Side-chain substitutions in a minibinder against a bacterial GatB/YqeY domain protein

The target is a bacterial GatB/YqeY domain protein, and the sequence used here may represent one domain of it.

Target sequence: MSLKLQITEDMKTAMRAKDSARLGAIRLLQAAIKQREVDERIELSDADVITAIEKMLKQRRDSIAAYESANRTDLADVEKYEVSVLQEYLPQQLTEAEILSILDQVVSDTGAAGVKDMGKVMAAIKPLVAGKADMGKISGLIKTRLA

Starting sequence of the 85-residue minibinder: SKDAEEVSELVARAMIKLQNGEDASAEIFELRDKFVKIGGPAAFEARHLMREALIIVNDDGLSDKEKREKVMALLEEAAEIYASR

Predicted complex (target, then binder):
Amino acid sequence: MSLKLQITEDMKTAMRAKDSARLGAIRLLQAAIKQREVDERIELSDADVITAIEKMLKQRRDSIAAYESANRTDLADVEKYEVSVLQEYLPQQLTEAEILSILDQVVSDTGAAGVKDMGKVMAAIKPLVAGKADMGKISGLIKTRLA
Amino acid sequence: SKDAEEVSELVARAMIKLQNGEDASAEIFELRDKFVKIGGPAAFEARHLMREALIIVNDDGLSDKEKREKVMALLEEAAEIYASR
């Protein structure tokens, strides 16, 4: 079953359960998919859906930080709930141990020696972890590893 | 400012479309994305209202009239919050 079909079935399930918070989060995801399909005149593949979800997650993390710094935890909590729903559609997330293992291999393959090589390491690791890990966390792990 | 002019133009276009019974989803998405890029508490609160508008536009349980009225109210509130920042 494609991700688009799974999202549709989950929307129907949330509607039947009268789970309004979950239904709202799923409808936002469907709206984003539809808007991109219209703008680009395509139908999104599963990979495209994952890319759209990653973009949505980045935007929500930025909003959460801003809401929290403004003491609007009520708004931040709404965004955090949406993050939890969106993450259900991503591939199984890599553990920190798995990420560090991939990073070790990338450092070896690129010959990276220090923080000046961070861009090279990021470019090499990104295709290996895309959709499976938080890129902000990856950036921090790279910085720590190359320090 | 350029951002204020762009927000005002998008809100006006969305309101005209809604008054004419047309789909304003593209304008609402564009407003949401613009508020994210502008940043700051007022813009992020206005972004939250655009989030609610997108949920309402896609709610098959609401009539077209209900959607229009609710979405127009959210657009007005977002414009007011941003204008008074």

The site is almost entirely helical. One stretch of the target presents G24, L28, A31 and A32 beside the polar R27 and Q35, while another region presents Y67, A70, L75 and V78 among the charged R60, R72, E79 and E82. The binder faces them with its second and third helices and the loop that follows. All structures and effects on binding described here are computed by a structure prediction model, and none is measured. Each candidate is compared with the parent sequence, meaning the best design at that point.

1. When I to F at position 55 is introduced into the starting binder, predicted binding declines sharply. The isoleucine rests against target G24 and L28, whereas the variant cannot be placed reliably. The target helix probably lies too close at this glycine to admit an aromatic ring, and I55 is retained.

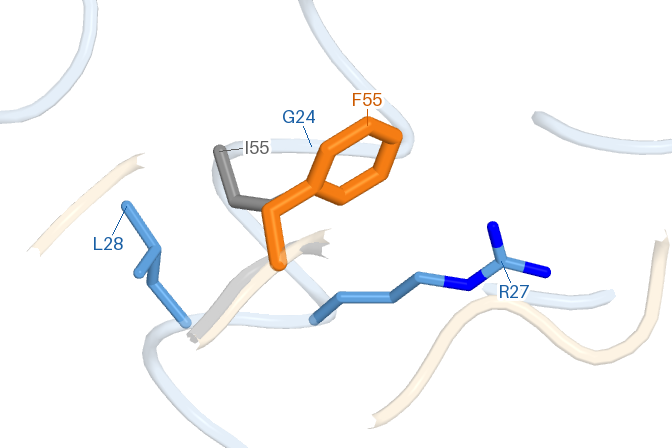
I to F at position 55, overlaid on the parent pose, with the old side chain in gray, the new in orange and target G24, R27 and L28 in blue. Only one of the repeated predictions is pictured each time, with dashes for its possible hydrogen bonds; the description keeps to bonds found in a majority of the models.

2. With F to N at position 44 and R to A at position 51, the binder is predicted to hold the target far less firmly. In the parent sequence, F44 touches target Y67, and R51 contacts target L28 and forms a salt bridge with E82. The variant has no dependable pose, plausibly because two large contact residues are removed. Their shares cannot be separated, and neither substitution is kept.

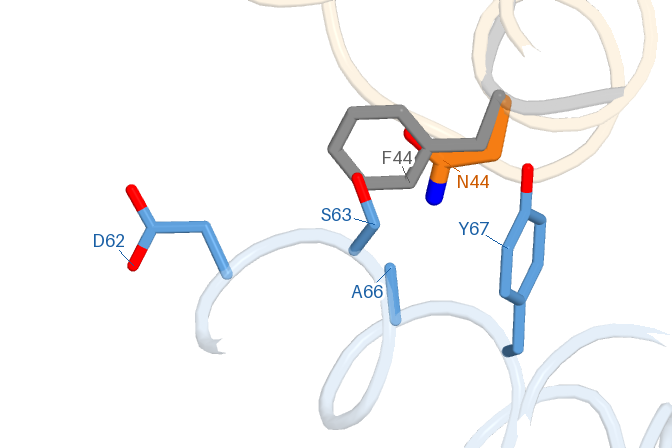
F to N at position 44, overlaid on the parent pose beside target D62, S63, A66 and Y67.

3. A to R at position 26 produces tighter predicted binding. The alanine only grazes target Q35, while the arginine engages it through a backbone hydrogen bond. Such a bond does not require arginine as such, so the benefit may come from a small change in how the helix sits. R26 is carried forward.

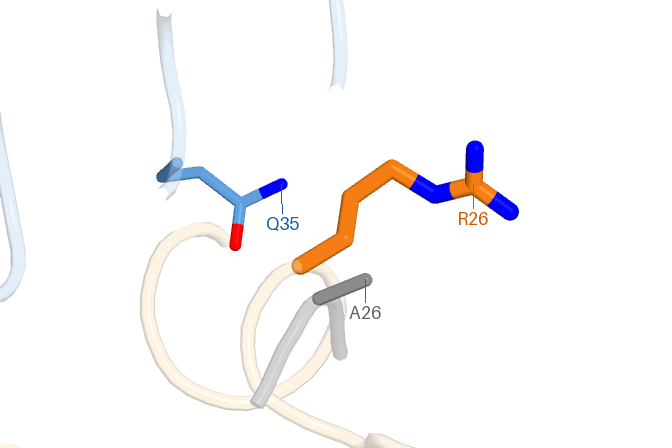
A to R at position 26, with target Q35.

4. When N to V at position 58 is introduced, predicted binding holds steady. The asparagine contacts target A31, and the valine reaches R27 and Q30 as well. A small nonpolar side chain appears to be tolerated, but its broader contact brings no clear advantage, and the parent sequence stands.

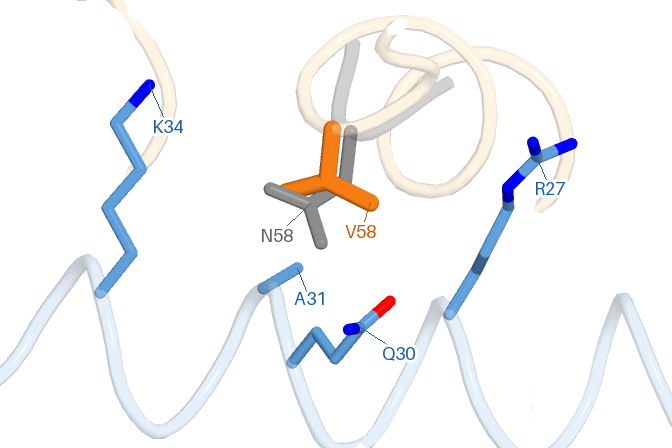
N to V at position 58, with target R27, Q30, A31 and K34.

5. With R to P at position 51, the modelled hold on the target is much weaker. The arginine lies against target L28, V78 and E82 and pairs with the charge of E82, whereas the variant finds no reliable placement. Proline removes that reach and charge and probably also distorts the third helix, since it lacks a backbone hydrogen-bond donor. R51 stays.

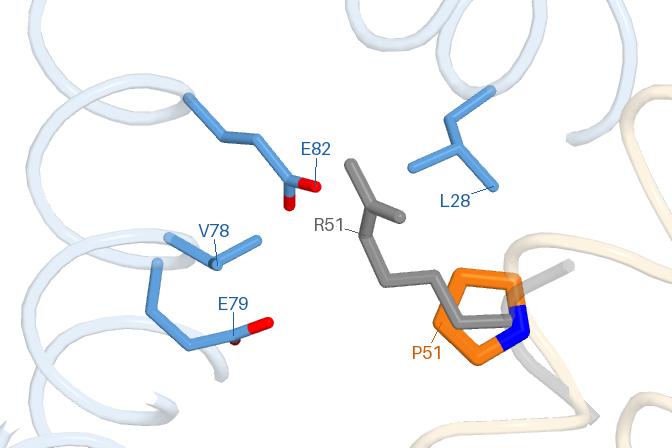
R to P at position 51, overlaid on the parent pose near target L28, V78, E79 and E82.

6. F to W at position 44 produces looser predicted binding. Phenylalanine sits against target A66, Y67 and A70, while tryptophan leaves A66 and extends to R72 and L75. Binder E45 loses its salt bridge to target R72, and binder H48 and R51 lose contact with target L75 and V78, respectively. The larger ring seems to gain its contacts at its neighbours' expense and is not adopted.

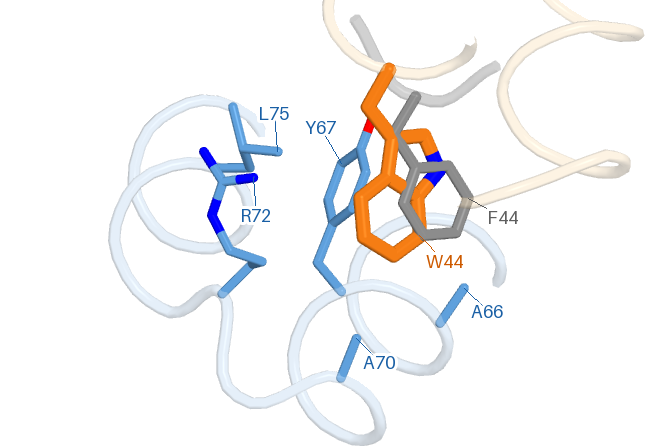
F to W at position 44, with target A66, Y67, A70, R72 and L75.

7. When S to T at position 25 and R to L at position 26 are introduced together, computed binding falls steeply. Binder T25 makes fuller contact with target Q35, and L26 preserves the backbone hydrogen bond to it. Binder R47 also gains contact with target Y67, and binder N58 a hydrogen bond to the backbone of target R27. These contacts do not explain the decline, and the pair is discarded.

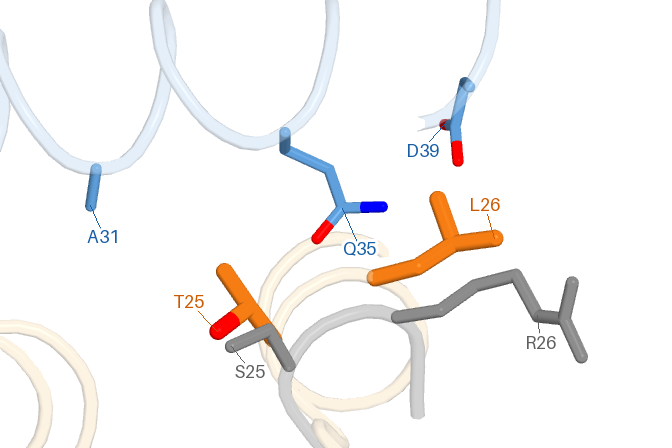
S to T at position 25 and R to L at position 26, with target A31, Q35 and D39.

8. With E to D at position 45, the binder is expected to hold the target more firmly. Both acids form a salt bridge with R72 in a target loop, so the contacts alone do not distinguish them. Aspartate is one methylene shorter and may give up less freedom in making the same pairing. D45 enters the parent sequence.

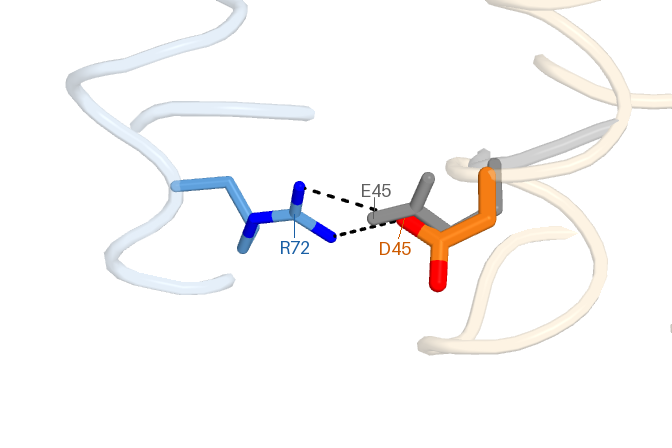
E to D at position 45, with target R72.

9. I to N at position 55 produces far looser predicted binding. The isoleucine now covers target G24, R27 and L28, and the variant yields no trustworthy pose. Asparagine is similar in size but polar, and is probably costly to bury here. Together with the phenylalanine result, this suggests that both shape and hydrophobicity matter, and I55 remains.

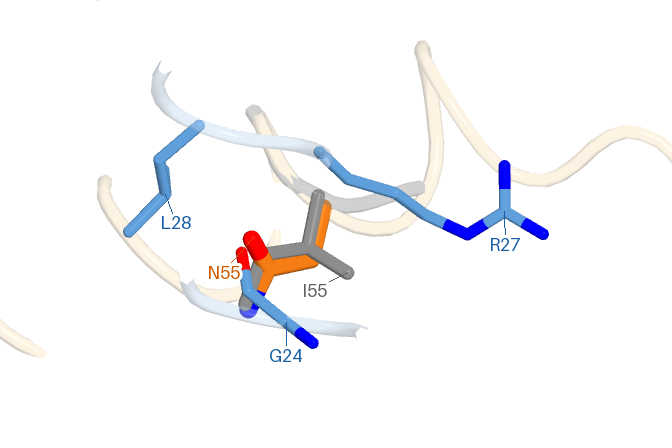
I to N at position 55, overlaid on the parent pose against target G24, R27 and L28.

10. When R to K at position 26 and F to K at position 29 are introduced, predicted binding declines greatly. In this parent sequence, R26 has a salt bridge to target D39 as well as its backbone bond to Q35, but K26 merely brushes Q35. Binder F29 covers target A31, A32 and Q35, whereas K29 makes no lasting contact. Either loss could loosen the second helix from the target, and both substitutions are dropped.

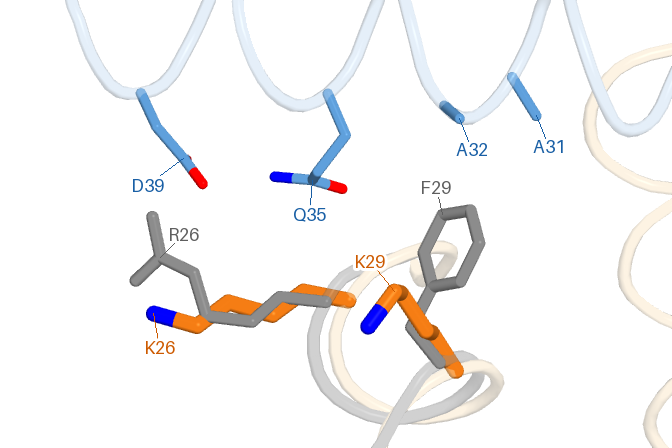
R to K at position 26 and F to K at position 29, with target A31, A32, Q35 and D39.

11. With F to Y at position 44 and D to W at position 59, the binder is predicted to hold the target less firmly. Binder Y44 keeps target Y67 and A70 but loses A66 and L75. Binder W59 still touches target R27 but cannot form the salt bridge, and binder L54 parts from target L28. Lost packing, lost charge pairing or both may be responsible, and the parent sequence is unchanged.

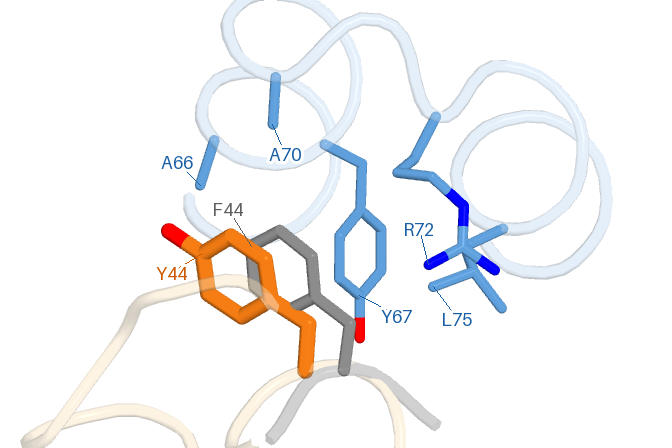
F to Y at position 44, with target A66, Y67, A70, R72 and L75.

12. H to N at position 48 produces much looser computed binding. Histidine rests on target L75, which the smaller asparagine scarcely reaches, and binder R51 also loses target V78. The ring may both fill space at the interface and support the arginine one helical turn away. H48 is kept.

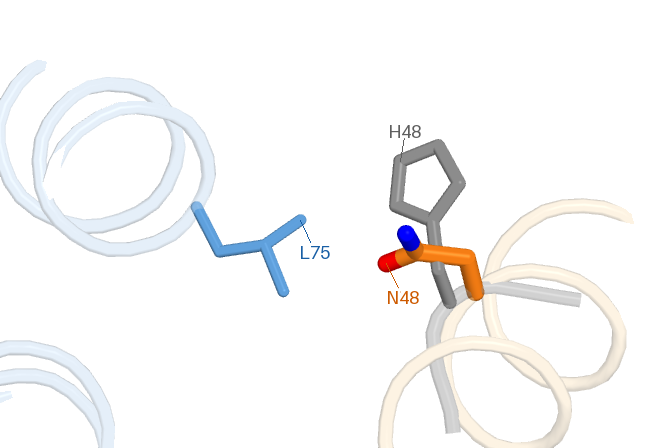
H to N at position 48, with target L75.

13. When N to V at position 58 and G to T at position 61 are introduced, predicted binding improves. Binder N58 has a backbone hydrogen bond to target R27 and touches Q30 and A31, while V58 lies against R27 and A31. Binder T61 reaches target M15, where the glycine had no stable contact. Valine alone is neutral in candidate 4, which points to the threonine or the combination, although the parent sequences differ. Both are carried forward.

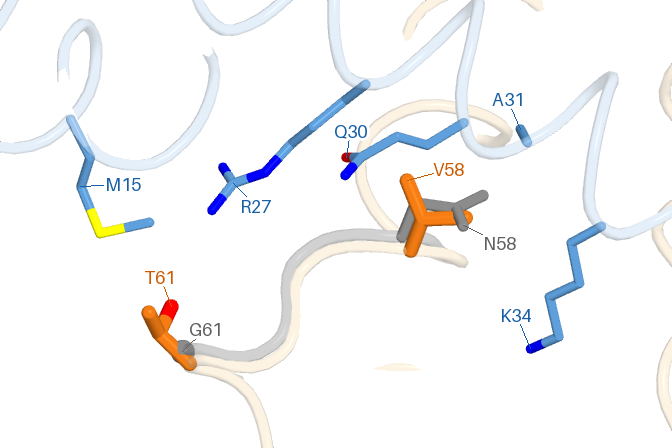
N to V at position 58 and G to T at position 61, with target M15, R27, Q30, A31 and K34.

14. With V to E at position 57, the modelled binder holds the target about as firmly. Valine has no persistent target contact, and glutamate only skims target K34, while binder R47 loses a hydrogen bond to target S63. An opposite charge at the rim seems to add little without a salt bridge, and V57 stays.

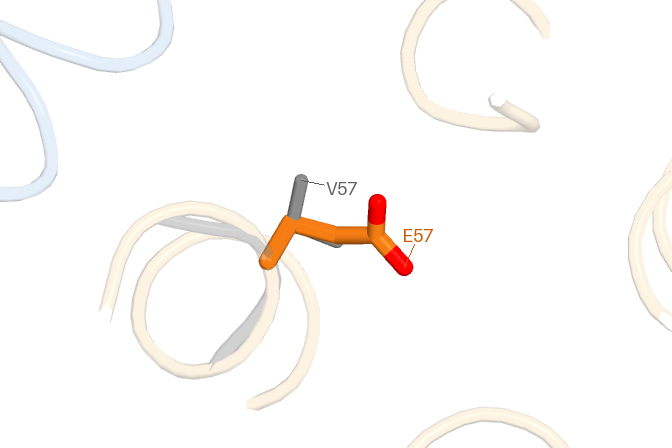
V to E at position 57, with no target residue near enough to be drawn.

15. D to A at position 45 with R to F at position 47 produces far looser predicted binding. Binder D45 pairs with target R72, while binder R47 hydrogen-bonds to target S63 and Y67 and pairs with E79. The variant has no reliable bound arrangement. The missing acid, the rigid new ring or both could be the cause, and neither substitution is retained.

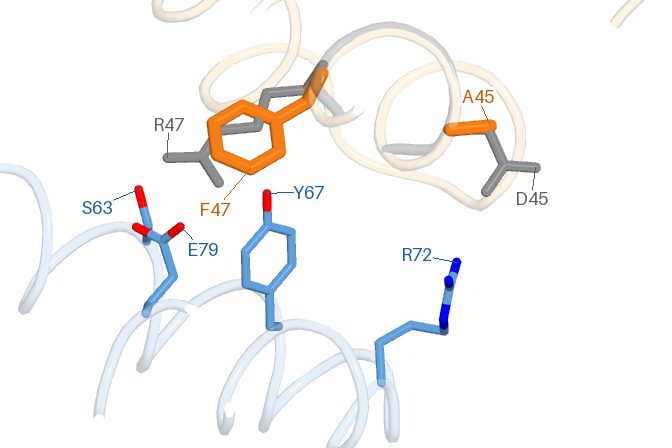
D to A at position 45 and R to F at position 47, overlaid on the parent pose near target S63, Y67, R72 and E79.

16. When R to S at position 47 is introduced, predicted binding improves greatly. Serine keeps a hydrogen bond to target Y67 but gives up the packing against it, the bond to S63 and the salt bridge to E79. Elsewhere, binder S25 gains contact with target Q35. The arginine may cost more to accommodate than its contacts return, so that a small polar residue lets the helices settle better. S47 joins the parent sequence.

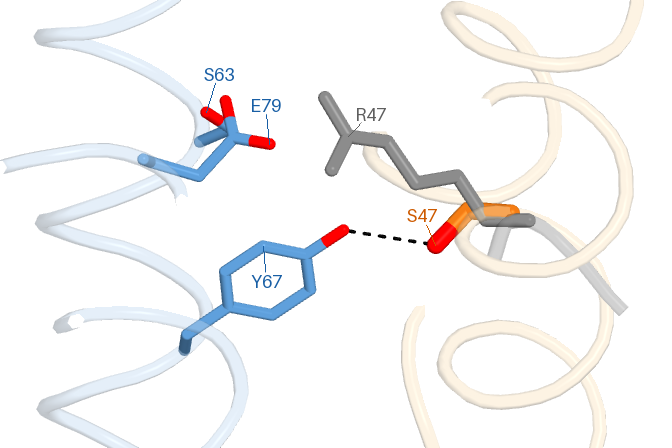
R to S at position 47, with target S63, Y67 and E79.

17. With R to Y at position 51, the binder is expected to hold the target less firmly. Tyrosine preserves contact with target L28 and V78 but loses E82 and its salt bridge. A new salt bridge from binder D33 to target R60 and contact between binder V36 and target Y67 apparently do not compensate. The arginine's charge therefore seems to matter alongside its packing, and R51 remains.

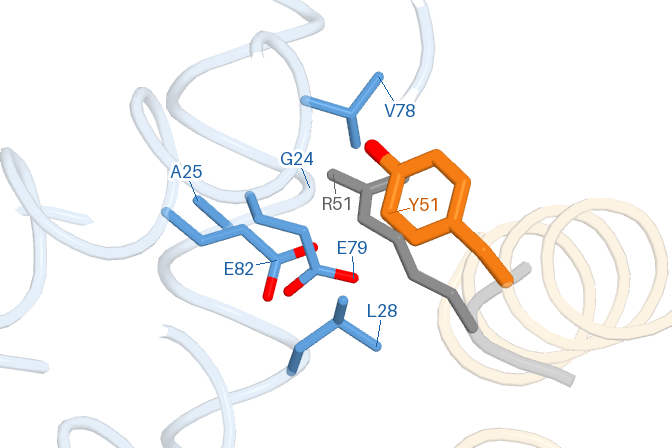
R to Y at position 51, with target L28, V78, E79 and E82 among the residues drawn.

18. F to I at position 29 produces roughly equivalent predicted binding. Phenylalanine spans target A31, A32 and Q35, while isoleucine touches only Q35. Binder D23 gains a salt bridge to target K34 and binder L54 reaches target A31, which may offset the loss. The parent sequence keeps F29.

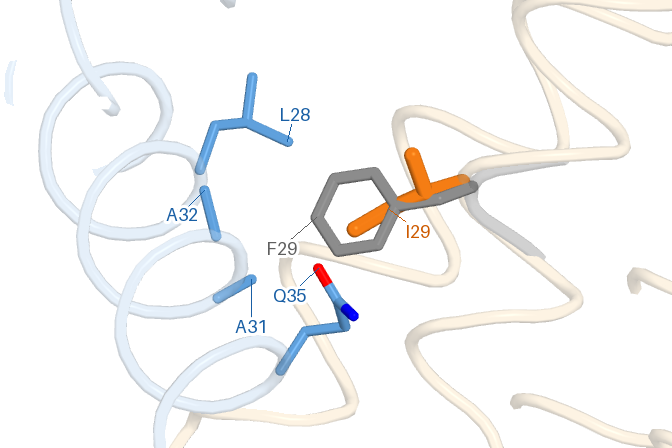
F to I at position 29, with target L28, A31, A32 and Q35.

The best design overall is candidate 16, which has a confidently modelled interface and is predicted to bind far better than the starting sequence. It carries A to R at position 26, E to D at position 45, R to S at position 47, N to V at position 58 and G to T at position 61.

Final sequence: SKDAEEVSELVARAMIKLQNGEDASREIFELRDKFVKIGGPAAFDASHLMREALIIVVDDTLSDKEKREKVMALLEEAAEIYASR

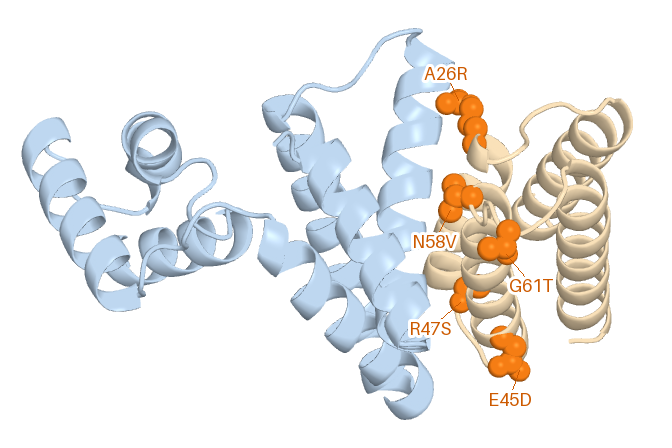
The final complex, with the target in pale blue, the binder in pale orange and side chains that differ from the start as orange spheres.

The predictions favor an interface carried mainly by the binder's third helix, with side chains closely matched to the available space. These are phenylalanine at position 44 against target A66, Y67 and A70, histidine at 48 against target L75, and isoleucine at 55 over target G24 and L28. Arginine at 51 supplies both packing and a charge partner for target E82. Short polar side chains are preferred at 45, where aspartate pairs with target R72, and especially at 47, where serine bonds to target Y67.

Around this core, the predictions favor arginine at binder position 26, although its contacts vary between models, and a hydrophobic residue at 29, where phenylalanine and isoleucine perform similarly. Valine at 58 with threonine at 61 extends the interface to target M15. Aspartate at 59 pairs with target R27, but its contribution is not tested alone.

The predictions disfavor a larger ring at binder position 44, asparagine at 48, proline or tyrosine at 51, and an aromatic or polar replacement at 55. They also caution against judging a side chain by how much of the target it touches, since tryptophan at 44 and arginine at 47 each reach more of it than the smaller residues that outperform them.